The target was the [ribosomal protein bS18]-alanine N-acetyltransferase from Rhodospirillales.

Target sequence: MNIVEAGLSYANVLAELHKEGFDTPWSAAAFESSLASPGIFALIAQDKKDQPSGFVLIRAVGDEAEILTILTRPAARRSGIARALMSKACAEAIERHAQKMFLEVAIDNPNACGLYLSLGFKEVGHRKGYYERPQGPRVDAVIMALDLAP

Starting minibinder: MRELTPQQREDYELMKELVKAARAHGKYARFDGPSDPEFREVVSGLSPELKERLVALAERLRAQRGAPRHGADGV

Structure prediction before any mutation:
Amino acid sequence: MNIVEAGLSYANVLAELHKEGFDTPWSAAAFESSLASPGIFALIAQDKKDQPSGFVLIRAVGDEAEILTILTRPAARRSGIARALMSKACAEAIERHAQKMFLEVAIDNPNACGLYLSLGFKEVGHRKGYYERPQGPRVDAVIMALDLAP
Amino acid sequence: MRELTPQQREDYELMKELVKAARAHGKYARFDGPSDPEFREVVSGLSPELKERLVALAERLRAQRGAPRHGADGV
């Protein structure tokens, strides 16, 4: 597995990956606009055949960083790709002088919550009704943070 | 360093100002929009011009929050 920075030339690849995990995926143009935005960077994981297996999109501003989205392809899940992406994202955020990494996660997503806890993230906030669902009530998000102190 | 448009450069500087202001109040710049009481506290002592620009920024960030679904990833 190889993890590299996904620059503007990766916008189409990110859009294709995004379709696998989201009901209303971003277009390639939207990813291109995001990747051009200040403080934003993306990392993409590739297998031995240079096929994309997941990515993470981060915004680092001042001494704070935020995971905007992370996705691993279904066939690549539970193989340590999300953990590797998160570890490298944190390392890059440190290079950009971030002292804390933040994310939001749905309280009904135990696999993601479990991963973030195992990486040392801790709950620091709560957003009531943050996520809409097709059926049933809205779902809360937990705000989690990880100290990136050197 | 990537070349930024004037708007992108302004937004980046505003984001840094918000992070700095929040830290001065012992907080993180993780606000739930411009109506968030903590946001209002943080910007209350700033110049009217800077406050107005930060309010607009907070509105843009809140609107962006729904575009990609956070936490829809598999692990």

All structures here were computed rather than measured, as was every verdict on whether a swap strengthened, weakened or preserved binding.

## Round 1: G74A

G74A, in the binder's C-terminal tail, left predicted binding about the same. Alanine retained a backbone hydrogen bond to the target's T72 and added packing against G21, F22 and L71. The pose shifted too, and the extra contact brought no clear benefit. The starting design remained the running best.

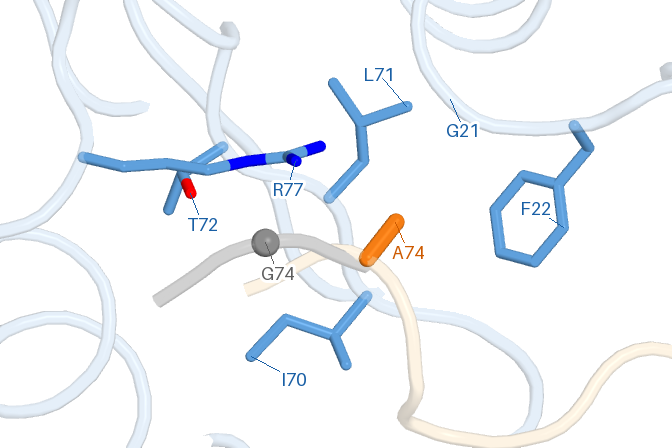
G74A near target G21, F22, L71 and T72, with the old side chain gray, the new one orange and target residues blue. Each close-up shows one of several predicted models, with close polar atoms joined by dashes; the description keeps to bonds found in a majority of the models.

## Round 2: K16F, F31L, L61M

With K16F, F31L and L61M together, the design was expected to be a weaker binder. K16, in the first helix, had rested on the target's V61, loop residue F31 had grazed target R127, and L61 in the third helix had no lasting contact. The variant could not be placed reliably, so no single swap could be blamed. None was kept.

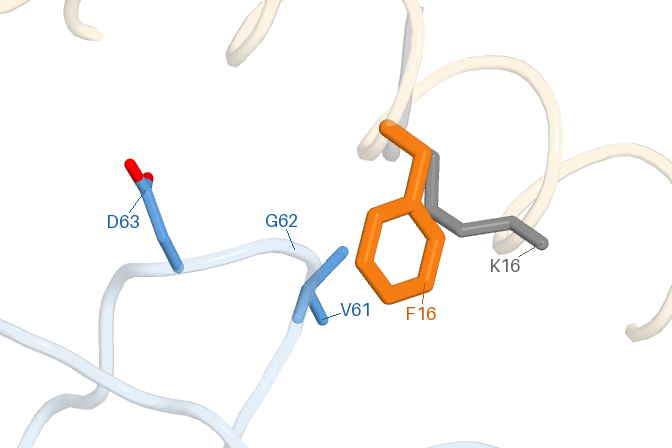
K16F, overlaid on the earlier pose, beside target V61, G62 and D63.

## Round 3: R65V

R65V, in the third helix, made no real difference to predicted binding. Arginine had leaned on the target's Y130 but sat near the like charge of R127. Valine engaged neither, and the pose moved. Lost packing and relieved repulsion may have cancelled out, and the running best stood.

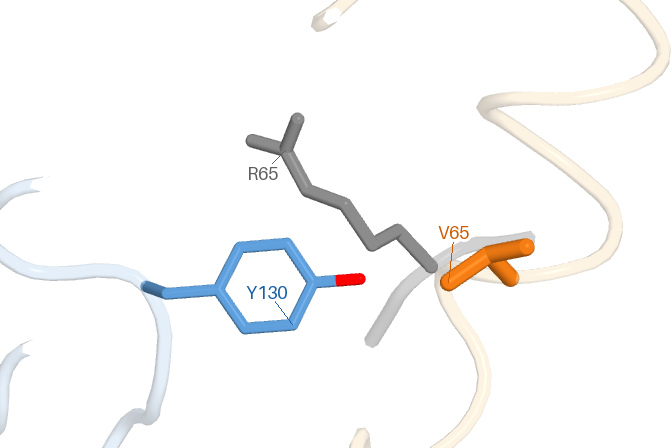
R65V beside target Y130.

## Round 4: H70Q, G74A

Pairing H70Q with G74A gave what was expected to be a stronger binder, and it became the running best. In the tail, histidine had contacted the target's L68 and Y131. In a shifted pose, glutamine instead packed on target F22 and hydrogen-bonded to the T24 backbone. A74 sat against target G21, F22 and L71, with backbone bonds to T72 and R77. Since G74A alone had been neutral, the gain probably came from glutamine or from the pairing.

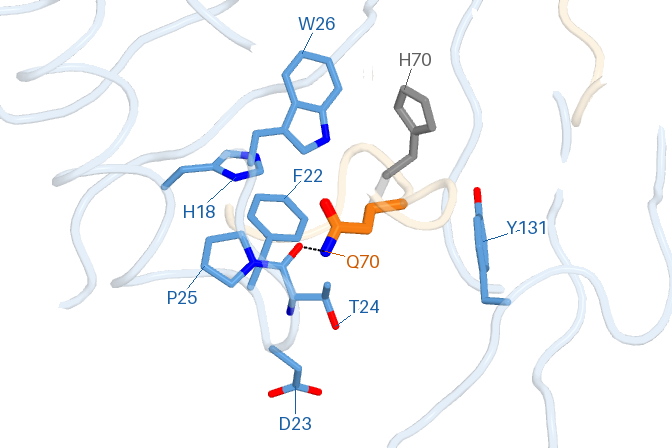
H70Q among target F22, T24, W26 and Y131.

## Round 5: K16S

The K16S variant was expected to be a weaker binder and was dropped. Lysine had lain across the target's V61 and G62, which serine hardly reached. The long, greasy stem of lysine probably supplied useful packing.

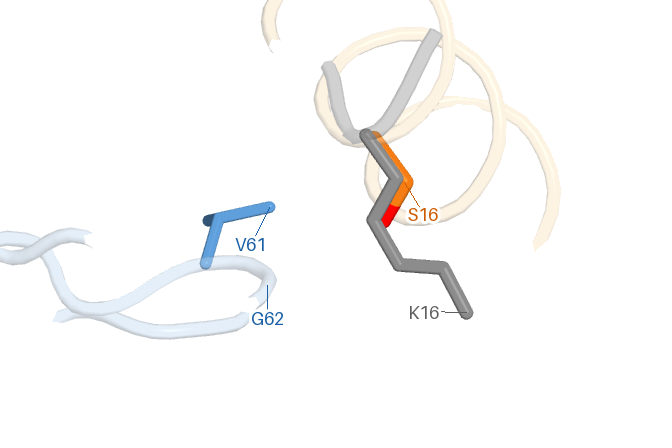
K16S beside target V61 and G62.

## Round 6: D73S

D73S, in the tail, was also expected to give a weaker binder. Aspartate had packed against the target's V105, A106 and N109, hydrogen-bonding to the last two. Serine kept a backbone bond to N109 and turned to Y116, while the binder's A72 lost its backbone pairing with target E104. The new bond apparently did not repay those losses, and aspartate stayed.

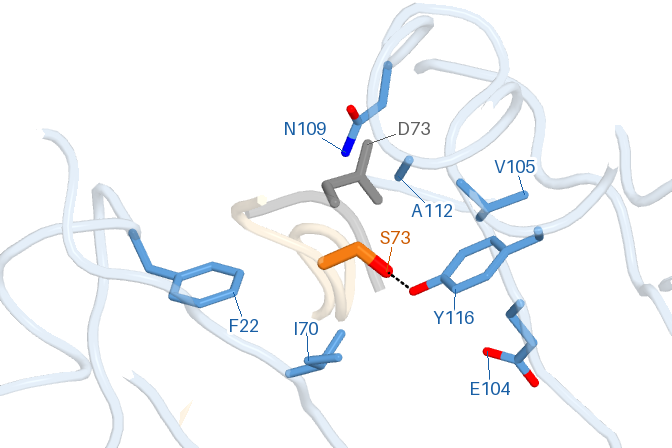
D73S among target V105, N109 and Y116.

## Round 7: Y28F, D73S

A weaker binder was predicted for Y28F with D73S, and neither was adopted. Y28, in the loop after the first helix, had packed on the target's F102, E104 and I143. Phenylalanine held on to F102 but moved toward E64 and K100. S73 again favored target Y116 over V105 and A106. Because D73S had already hurt alone, the cost of removing the tyrosine hydroxyl remained unclear.

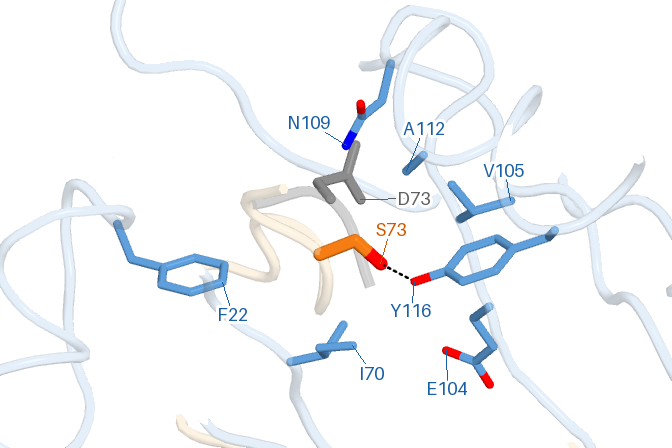
D73S, in the Y28F variant, near target V105, N109 and Y116.

## Round 8: G71V, A72G

The tail swaps G71V and A72G were expected to make a weaker binder and were discarded. Glycine 71 had made only glancing contacts, whereas valine packed against the target's I67, I70, L103 and Y116. Position 72, however, gave up target Y116 and its backbone pairing with E104, bonding to N109 instead. The bulkier valine or the more flexible glycine may have unseated this stretch.

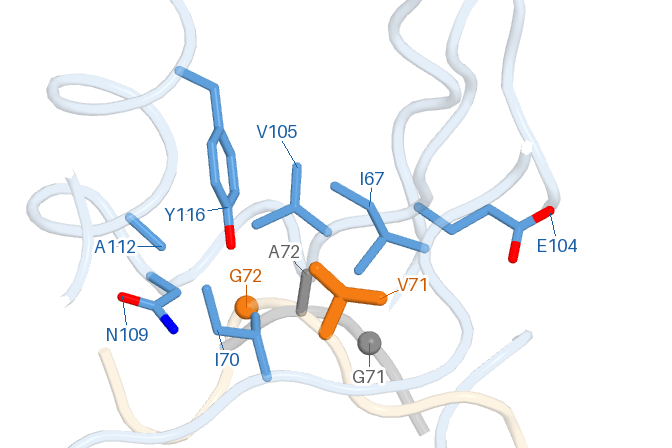
G71V and A72G among target I67, I70, E104, N109 and Y116.

## Round 9: R2L

R2L, at the binder's N-terminus, yielded a design expected to be a weaker binder, so arginine stayed. It had only brushed the target's L8 and A36, and leucine brushed just A36. Such faint contacts did not explain the result.

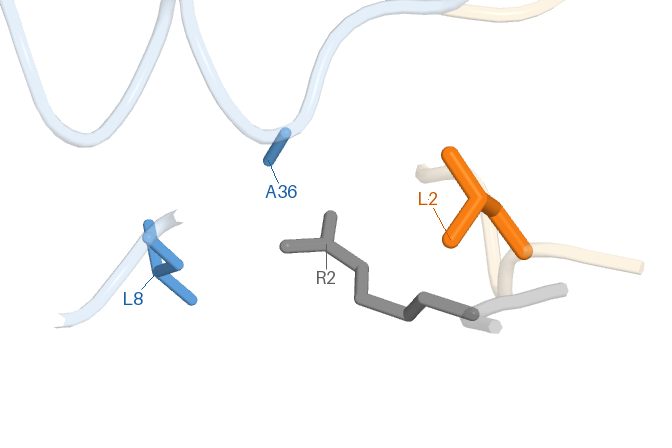
R2L near target L8 and A36.

## Round 10: R30S, G33R, D73S

Combining R30S, G33R and D73S produced an expected stronger binder and a new running best. In the loop after the first helix, S30 surrendered arginine's salt bridge to the target's E66 and its bonds to the I67 and L68 backbone. Position 33, previously without steady contact, now formed a salt bridge with target E104 and packed on Y130. S73 bonded to target N109 and Y116 as before. Moving the positive charge along the loop plausibly suited this acidic patch, though no swap was isolated here, and D73S alone had been unfavorable.

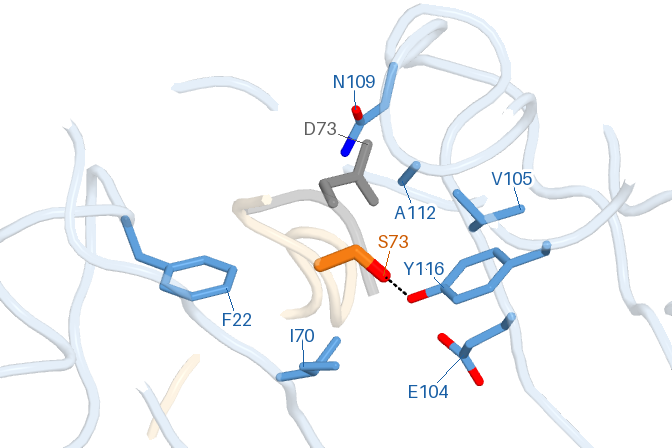
D73S, in the variant with R30S and G33R, near target N109 and Y116.

## Round 11: Q64L

After Q64L, in the third helix, the design was expected to be a much weaker binder, and the swap was rejected. Both side chains packed on the target's S33. Elsewhere, the binder's Y28 traded its hydrogen bond from target E66 to E104. Leucine may suit a serine-lined surface poorly, but the contacts did not account for so large a drop.

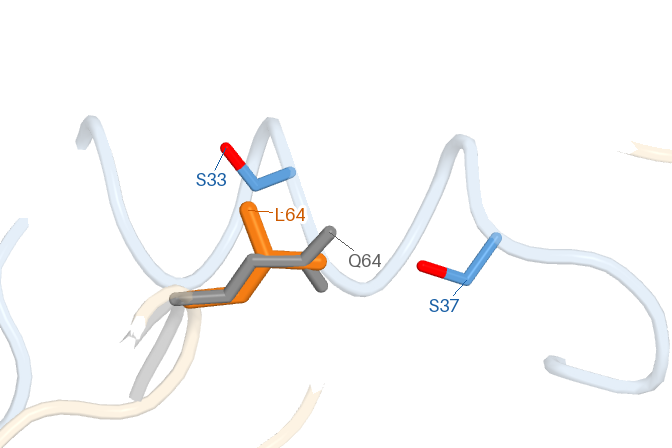
Q64L beside target S33 and S37.

## Round 12: Y28E, L61M

Y28E with L61M was likewise expected to be a much weaker binder and was set aside. Y28 had packed on the target's F102 and I143 and hydrogen-bonded to E66, while L61 had scarcely met target R59. No dependable pose emerged. Replacing an aromatic ring with a negative charge beside target glutamates seemed a likely cause, but L61M had also been present in round 2 and could not be cleared.

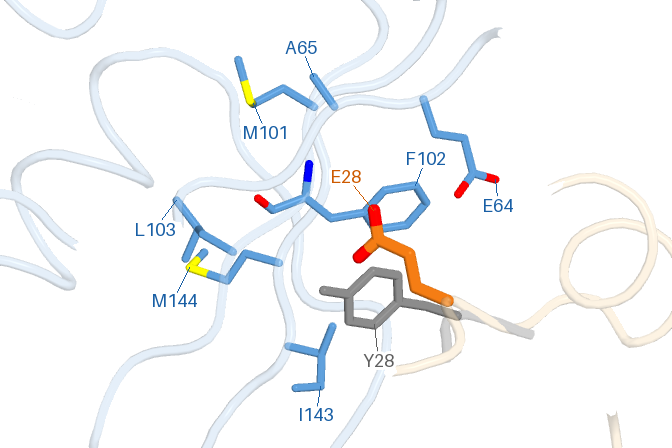
Y28E, overlaid on the earlier pose, near target E64, F102 and I143.

## Round 13: F31I

F31I was expected to make a stronger binder and took over as the running best. Phenylalanine had covered the target's R59 and V61, whereas isoleucine packed only on R59. Alongside it, the binder's D32 gained a salt bridge to target R59, and S30 a hydrogen bond to target E66. The smaller side chain may have let its neighbors settle closer.

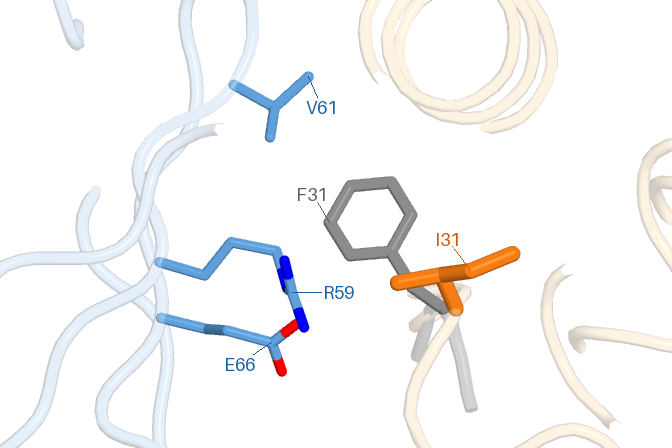
F31I near target R59, V61 and E66.

## Round 14: Q70E

Predicted binding was essentially unchanged by Q70E, which was not carried forward. Glutamine had packed on the target's F22 and T24. Glutamate retained F22 and added hydrogen bonds to D23, T24 and R133, but its charge lay close to that of D23, perhaps offsetting them.

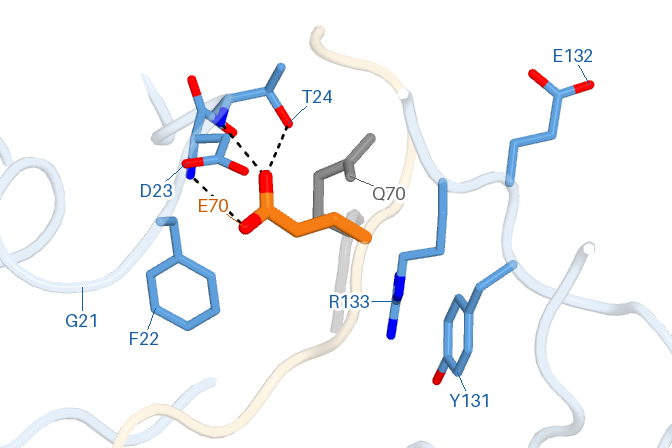
Q70E among target F22, D23, T24 and R133.

## Round 15: A29L

With A29L, the design was expected to be a stronger binder and became the running best. Alanine had made no stable contact, and leucine only skimmed the target's F102 and R127. The adjacent Y28 moved, leaving target E66 and I143 to pack on E64, K100 and V124. The benefit may therefore have been indirect, through the shape of the loop.

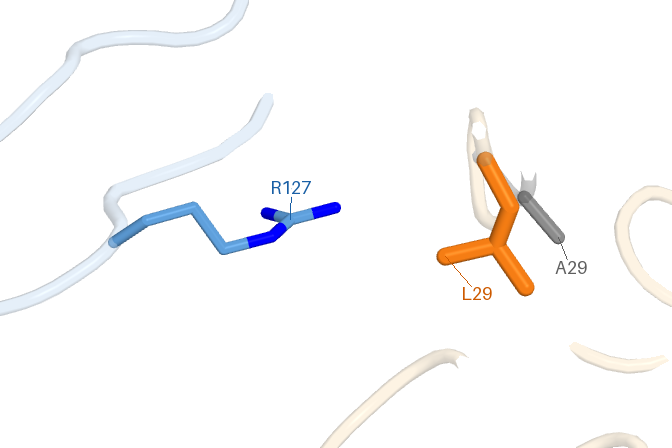
A29L beside target R127.

## Round 16: R69F

R69F, in the tail, left expected binding much as it was, and arginine was retained. It had formed salt bridges with the target's E66 and E104 and packed on L68. Phenylalanine replaced all this with a backbone pairing to target E132. New backbone bonds from the binder's Q70 and A72 may have compensated.

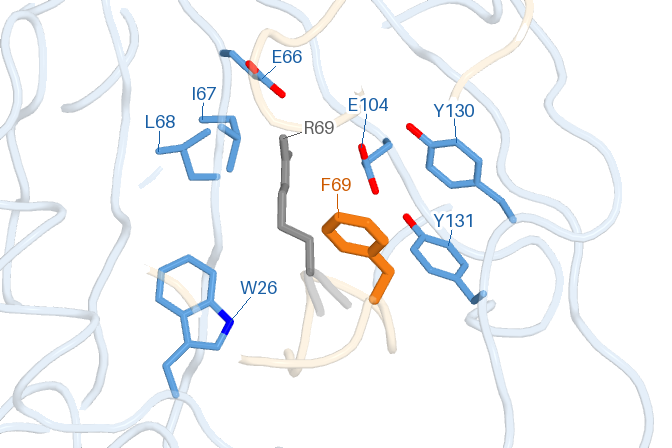
R69F among target E66, L68, E104 and Y131.

## The final design

The overall best came from round 15 and carried A29L, R30S, F31I, G33R, H70Q, D73S and G74A. It had a confidently modelled interface and was expected to be a far stronger binder than the start.

Final sequence: MRELTPQQREDYELMKELVKAARAHGKYLSIDRPSDPEFREVVSGLSPELKERLVALAERLRAQRGAPRQGASAV

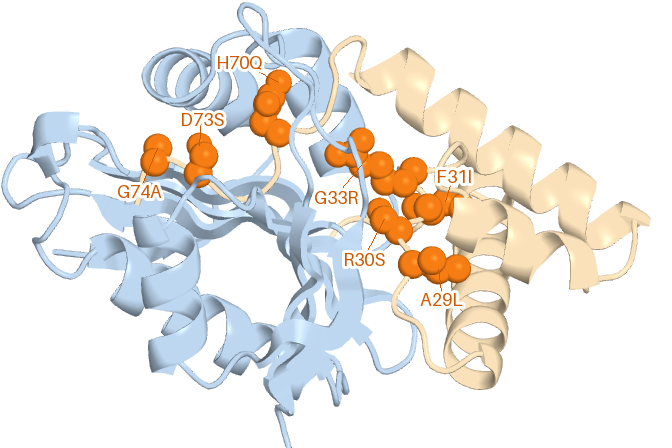
The final complex, with the target pale blue, the binder pale orange and side chains changed from the start as orange spheres.

## What this target wants

The predictions favored three areas of contact. In the first helix, Y12, M15, V19 and a long side chain at 16 covered the target's V61, while R23 paired with target D63 and E64.

In the following loop, they favored tyrosine at 28 against target F102, leucine at 29, and isoleucine over phenylalanine at 31. Serine at 30 and arginine at 33 succeeded as part of one combination. Charges were matched, with R33 facing target E104, D32 facing target R59, and D36 and E38 facing target R127.

In the tail, they favored glutamine at 70 against target F22 and T24, the original G71 and A72 with the latter's backbone paired to target E104, and A74 and V75 for nonpolar packing. Positions 65 and 69 tolerated very different side chains.

The predictions argued against shortening K16 to serine, leucine at 2 or 64, D73S on its own, and the pairings Y28E with L61M and G71V with A72G. Extra contacts at a swapped residue did not by themselves foretell a gain, and what happened to its neighbors often seemed to matter as much.